# Shaping a nanobody against a bacterial RraB-domain protein

The target is a bacterial protein containing a regulator of ribonuclease activity B (RraB) domain. Its site spans strands, helices and loops, and includes several acidic residues.

Target sequence: MEFPNDADGDALKRMAQSGFDFTKESDVDFNIDFDHWPVSEAEYKYIKGLYPDCKFYESEGNGYACFQMRGLVTYKFVTSIQKMVSDEVRKVGGICESWGVLQG

Starting nanobody: QVQLQESGGGLVQAGGSLRLSCAASGSISLILKAGWYRQAPGKQRELLASITSEGRTNYADSVKDRFTISRDNAKNTVYLQINSLKPEDTAVYYCNSLVRDAYGSRGDYWGQGTQVTVSS

Folding the sequences together gives this model.
């Protein structure tokens, strides 16, 4: 498997080493982190408007939104979605720079 | 496992400066958002500064002209430069980091804190 030497490529490489089946579509979690917390009601509604089924999670001092997209787990898929989401959510202080998938 | 370790605290006279460091170790792919908090005895923990992976910073109004957050991604380290220190800055300083680990998982981690004591 040839993947770029970056965080996304390294994760994919480890998935390949663990026997992940890249030929099957997966539900991929994408996380939106915020440069501030809590988000305002308007900001919450903005995110929910873009990703209606997203869920908001809270930890001490921070929070994030998580939504799923189904697709083949490729470098282009995960990096393109992270970029697209980041461009959409930056106006509310958001950034999408992590993802995850469980298969098995 | 990811662990955060603060350093750089200590006793300093009013008007002085310290540079706090938060070194992340373990199976780390990327430090996402990181921040510095402090907690004085009898008070709630307060956010002082945060920095995103893209370098966007935010500061509490009480410190924004004296404190500077920065990061060195190659060393997985986040810094807080604290200048013009006052006795009311005396507190335990904690770092917090959102981390994408080597297996892709997102985690929220805290250090154990470093004491800063500002004498008059």
């Amino acid at each position: 498997m040839e993947f770029p030497n970056d965080a996304d490529g390294d994760a994919l490489k480890r998935m390949a080493q663990s026997g992940f089946d890249f030929t099957k579509e997966s539900d991929v979690d994408f996380n939106i982190d915020f440069d501030h917390w809590p988000v305002s009601e308007a900001e919450y509604k903005y995110i929910k408007g873009l990703y209606p089924d997203c869920k908001f999670y809270e930890s001490e001092g921070n929070g994030y939104a998580c939504f799923q997209m189904r697709g083949l787990v490729t470098y282009k898929f995960v990096t393109s979605i992270q970029k697209m989401v980041s461009d959409e959510v930056r106006k509310v202080g958001g950034i999408c720079e992590s993802w995850g998938v469980l298969q098995g | 496992q990811v662990q955060l370790q603060e350093s750089g605290g200590g006793l300093v006279q009013a008007g002085g400066s310290l540079r706090l460091s938060c070194a992340a170790s373990g199976s780390i792919s990327l430090i996402l958002k990181a921040g510095w908090y402090r907690q004085a005895p009898g008070k709630q923990r307060e956010l002082l500064a945060s920095i995103t992976s893209e370098g966007r910073t935010n500061y509490a109004d009480s410190v924004k002209d004296r404190f500077t957050i920065s990061r060195d991604n190659a060393k997985n380290t986040v810094y807080l430069q604290i200048n013009s220190l006052k006795p009311e800055d005396t507190a335990v300083y904690y770092c917090n980091s959102l981390v994408r680990d080597a297996y892709g998982s997102r985690g929220d981690y805290w250090g154990q804190g470093t004491q800063v004591t500002v004498s008059s």

Every verdict on binding comes from a computed assessment of a predicted structure, with nothing measured. Residues are numbered sequentially along each chain, not by an antibody scheme. Each round alters the baseline, the best binder so far.

## Round 1

Q: Can arginine in place of Ser50 be regarded as beneficial for engaging the target?

A: No, it is predicted to be very detrimental. Ser50, in CDR2, only grazes target Asp35, and with arginine the binder cannot be placed reliably. The charge suits Asp35, so the likely trouble is a lack of room.

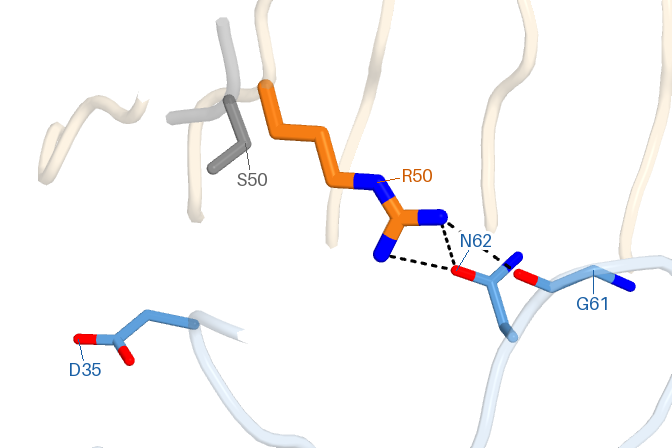
Arginine in place of Ser50, with the old side chain gray, the new one orange, and target Asp35, Gly61 and Asn62 blue. Each close-up shows one of several predicted models, with close polar atoms joined by dashes; the text follows the consensus of the predictions, so the two can differ.

## Round 2

Q: Are lysine in place of Arg56 and arginine in place of Asn58 harmful or helpful?

A: Helpful, the prediction suggests, and both CDR2 substitutions enter the baseline. Lys56 keeps the salt bridge to target Asp35 without Arg56's close approach to the like-charged target Arg90. Where Asn58 hydrogen-bonds to the Asp35 backbone, Arg58 forms a salt bridge and rests against target Asp35 and His36. Less repulsion, more attraction or both could explain the gain.

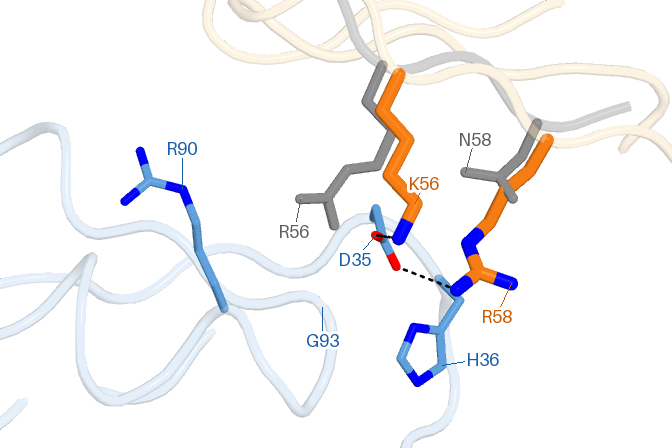
Lysine and arginine in place of Arg56 and Asn58, near target Asp35, His36 and Arg90.

## Round 3

Q: With lysine in place of Arg58 and serine in place of Tyr103, does the binder hold on any differently?

A: Yes, its predicted hold is far poorer. In the baseline, Arg58 pairs with target Asp35, and Tyr103 in CDR3 lies against target Arg14. The variant has no trustworthy binding arrangement, and this round alone cannot separate the substitutions.

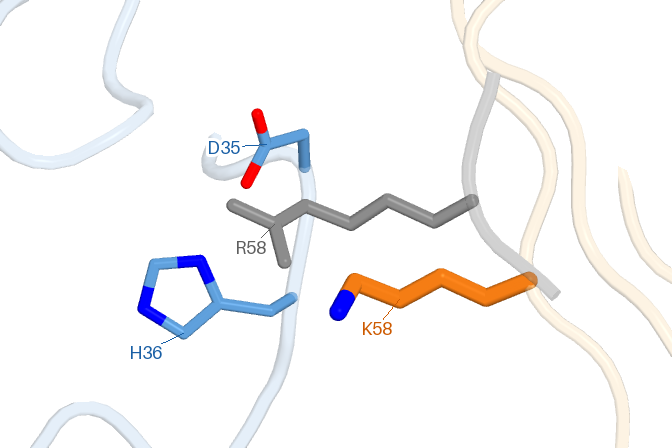
Lysine in place of Arg58, beside target Asp35 and His36.

## Round 4

Q: Does alanine in place of Gly104 benefit engagement of the target?

A: Yes, a benefit is predicted, and Ala104 joins the baseline. Glycine only brushes target Ala11 and Trp99, whereas alanine sits against Trp99 and makes a backbone-to-backbone hydrogen bond with it. Binder Leu98 now reaches target Asp33, and binder Tyr103 reaches target Met15. Binder Arg100 trades packing against target Ser98 and Trp99 for a hydrogen bond to the target's Ala7 backbone. Being less flexible than glycine, alanine may steady CDR3 in a useful shape.

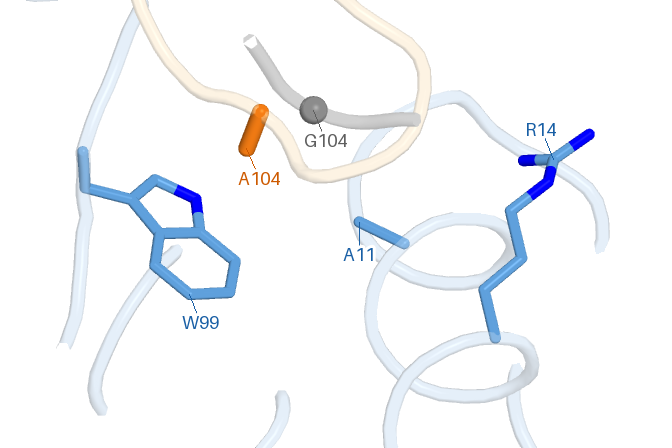
Alanine in place of Gly104, with target Ala11, Arg14 and Trp99.

## Round 5

Q: Do lysine in place of Leu32 and asparagine in place of Ser105 harm or help?

A: They apparently do great harm, leaving no dependable predicted complex. Leu32, in CDR1, leans on target Glu97, while Ser105 skims target Ser98, Trp99 and Gly100. Lysine's charge may not make up for leucine's fit, but either substitution could be responsible.

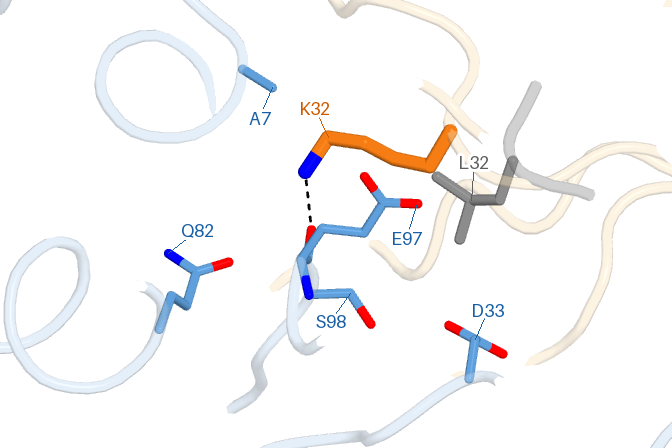
Lysine in place of Leu32, with target Asp33, Gln82 and Glu97.

## Round 6

Q: If we put phenylalanine in place of Tyr103, does the binder's hold change?

A: Not really; predicted binding is about the same, and tyrosine stays. Both rings lie against target Arg14 and Met15. Only tyrosine hydrogen-bonds to target Ser18, so that bond seems to add little.

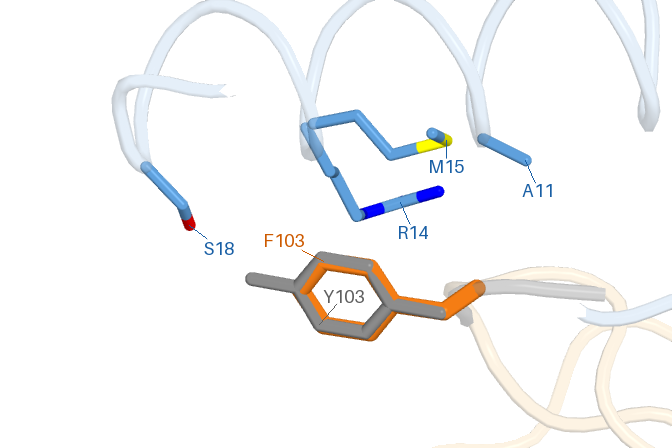
Phenylalanine in place of Tyr103, with target Arg14, Met15 and Ser18.

## Round 7

Q: Can histidine in place of Arg58 be counted as beneficial?

A: No, it is inconsequential in the prediction, so Arg58 remains. Arginine offers target Asp35 a salt bridge and a backbone hydrogen bond, and also touches target His36. Histidine makes no consistent contact, so the contacts do not explain the tie.

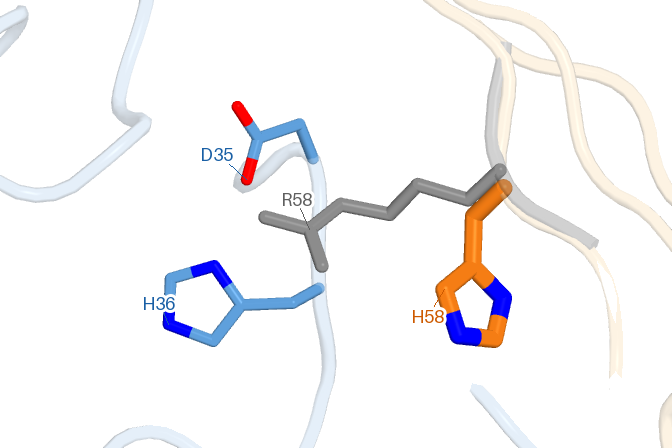
Histidine in place of Arg58, with target Asp35 and His36.

## Round 8

Q: Is tyrosine in place of Leu32 harmful or helpful?

A: Very harmful, according to the prediction. Leucine fits against target Glu97, but the tyrosine variant finds no convincing placement. Together with round 5, this suggests a snug space that takes longer or bulkier side chains poorly.

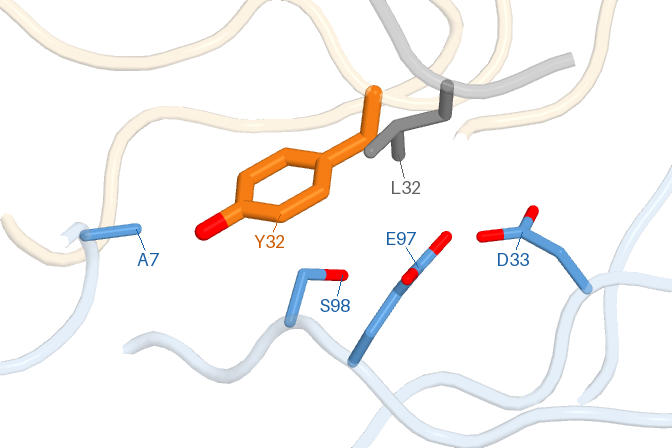
Tyrosine in place of Leu32, with target Ala7, Asp33 and Glu97.

## Round 9

Q: With aspartate in place of Lys33, does the binder grip the target any differently?

A: Yes, it is predicted to lose its grip badly, with no reliable docking. Lys33, in CDR1, hydrogen-bonds to the target's Phe34 backbone and Asn62, and lies against its Asp35. Aspartate is shorter, cannot donate such bonds, and probably repels this acidic patch.

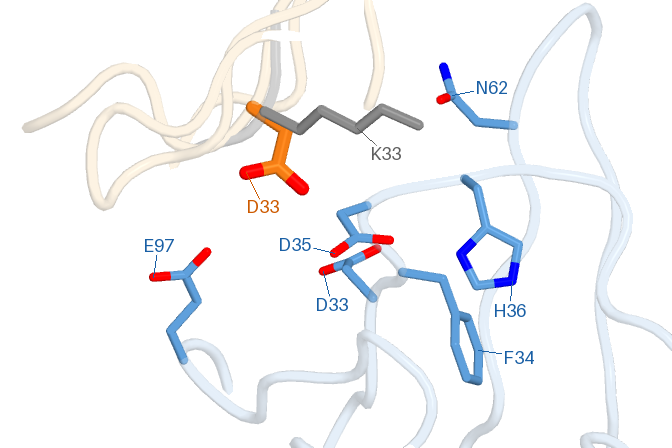
Aspartate in place of Lys33, laid onto the earlier design's pose, with target Phe34, Asp35 and Asn62.

## Round 10

Q: Is lysine in place of Arg58, on its own, beneficial for engagement?

A: No, it makes little predicted difference, and the baseline stands. Lysine keeps the salt bridge to target Asp35 but drops the backbone bond and the contact with target His36. Binder Leu98 also leaves target Asp33. This tolerance points to Ser103 as the problem in round 3, although the baseline has since changed.

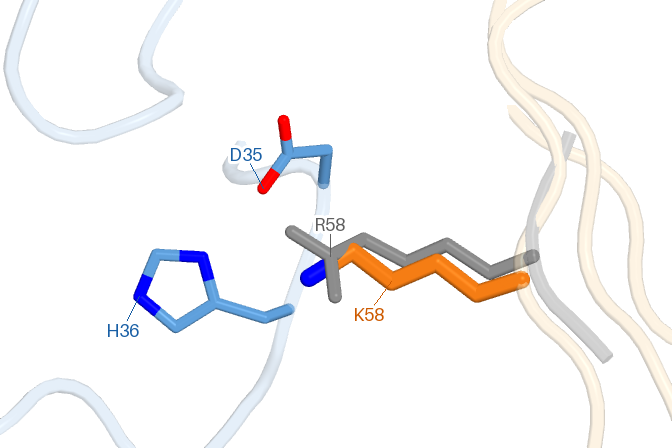
Lysine in place of Arg58, with target Asp35 and His36.

## Round 11

Q: Does valine in place of Leu98 hurt or help?

A: It helps, going by the prediction, and Val98 is carried forward. Leucine touches target Asp33 and Asn62, while valine touches only Asn62. Contacts alone do not explain the gain. Perhaps a smaller, beta-branched residue supports the base of CDR3 or crowds the charged Asp33 less.

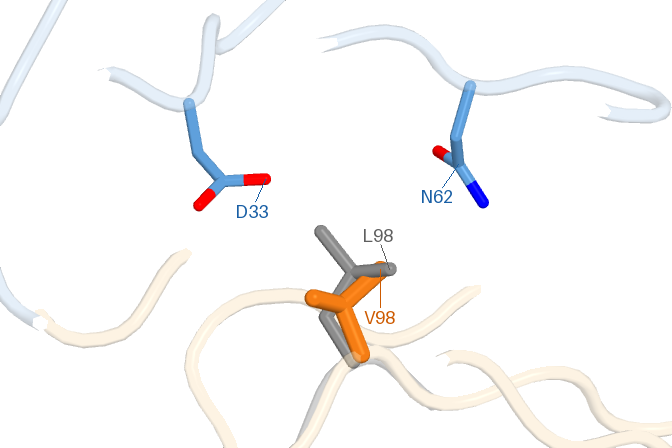
Valine in place of Leu98, with target Asp33 and Asn62.

## Round 12

Q: If we put serine in place of Arg100, does the binder hold on differently?

A: Yes, its modelled hold weakens sharply. Arg100 forms a salt bridge with target Asp8, and hydrogen-bonds to target Gln82 and the backbones of target Ala7 and Glu97. Serine, which scarcely reaches Glu97, seems too short to replace this network and lacks the charge.

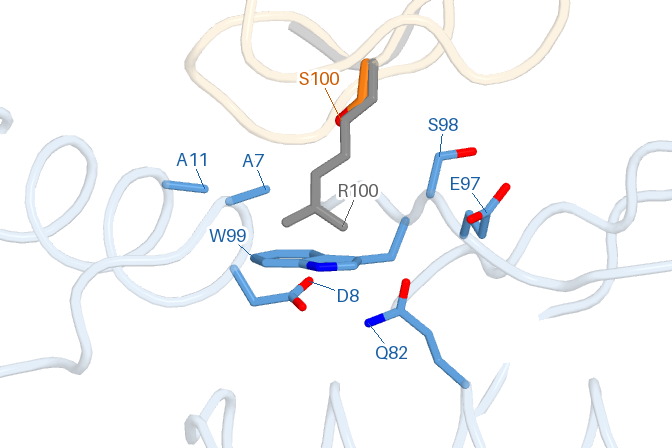
Serine in place of Arg100, with target Ala7, Asp8, Gln82 and Glu97.

## Round 13

Q: Can histidine in place of Arg106 be regarded as beneficial?

A: No, the computed effect is strongly detrimental. Both side chains rest on target Asn31 and Tyr64, but arginine's packing and salt bridge with target Asp33 give way to a hydrogen bond. Histidine is mostly neutral, so the lost charge pairing is the likely cause.

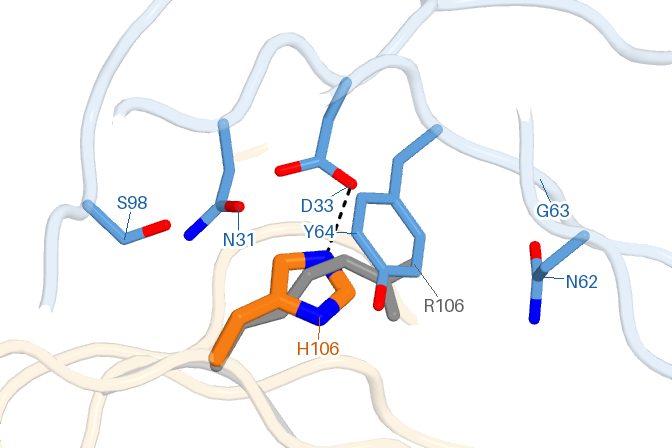
Histidine in place of Arg106, with target Asn31, Asp33 and Tyr64.

## Round 14

Q: Is histidine in place of Leu30 harmful or helpful?

A: Neither, as far as the prediction shows, so Leu30 stays. Leucine grazes target Glu97, and histidine grazes both it and target Ala7, suggesting a peripheral position. Binder Val98 loses touch with target Asn62 at no evident cost.

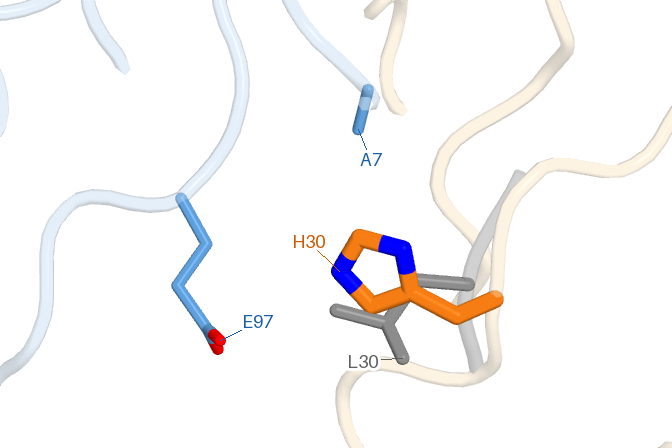
Histidine in place of Leu30, with target Ala7 and Glu97.

## Round 15

Q: With alanine in place of Ser29 and leucine in place of Arg100, does the hold change?

A: Yes, it is predicted to be far weaker. Position 29 only brushes target Ala7 either way, but Leu100 loses arginine's polar network. Binder Ala104 also parts from target Trp99, and binder Arg106 stops packing against target Asp33, though binder Lys33 gains contact with target Asp35. Given round 12, losing Arg100 is the likelier cause.

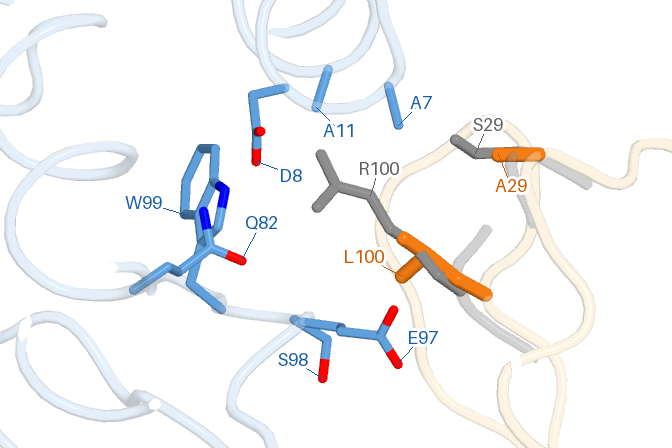
Alanine and leucine in place of Ser29 and Arg100, with target Ala7, Asp8, Glu97 and Trp99.

## Round 16

Q: Does alanine in place of Leu30 benefit engagement?

A: No, the predicted effect is negligible, and the baseline is kept. The faint contact with target Glu97 disappears, as does binder Val98's contact with target Asn62. Position 30 again appears to contribute little.

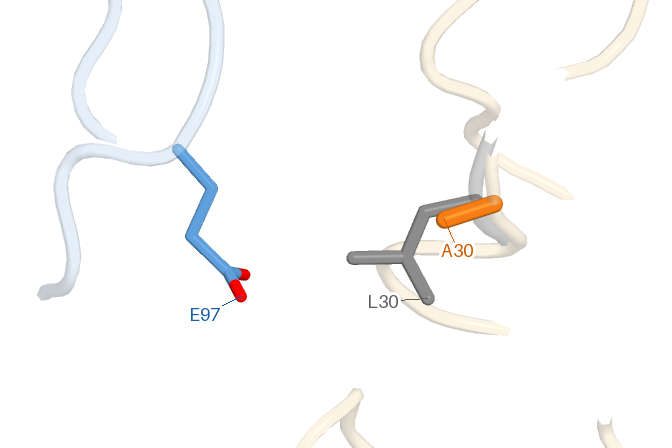
Alanine in place of Leu30, with target Glu97.

## What this target wants

The best design carries Lys56, Arg58, Val98 and Ala104. It is predicted to bind far better than the starting nanobody, with a confidently modelled interface.

Final sequence: QVQLQESGGGLVQAGGSLRLSCAASGSISLILKAGWYRQAPGKQRELLASITSEGKTRYADSVKDRFTISRDNAKNTVYLQINSLKPEDTAVYYCNSVVRDAYASRGDYWGQGTQVTVSS

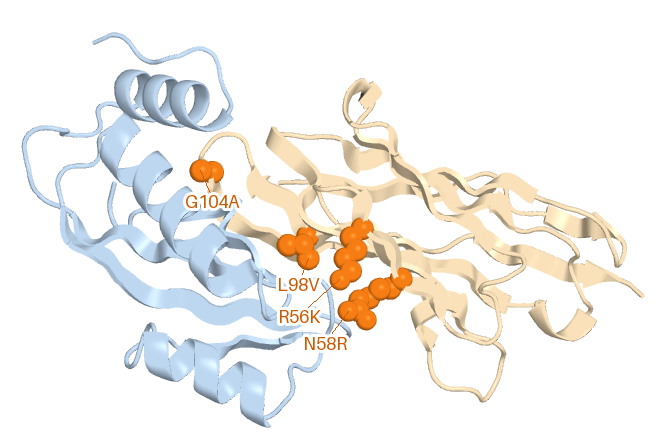
The final complex, with the target pale blue, the binder pale orange, and side chains that differ from the start as orange spheres.

The predictions favor long, positive binder side chains at particular spots: Lys33 by target Phe34 and Asn62, Arg100 at target Asp8, and Arg106 at target Asp33. Lys56 and Arg58 are favored as a pair around target Asp35, though position 58 also accepts lysine or histidine.

They also favor fit: leucine at binder position 32, valine at 98, an aromatic ring at 103, and alanine at 104 against target Trp99. Position 30 is forgiving. Framework contacts, such as binder Arg45 with target Glu60, remain untested.

The changes predicted to be worth avoiding are an acid at 33, tyrosine at 32, and the loss of arginine at 100 or 106. Arginine at 50 belongs with them, suggesting that even this acidic surface welcomes positive charge only where it fits.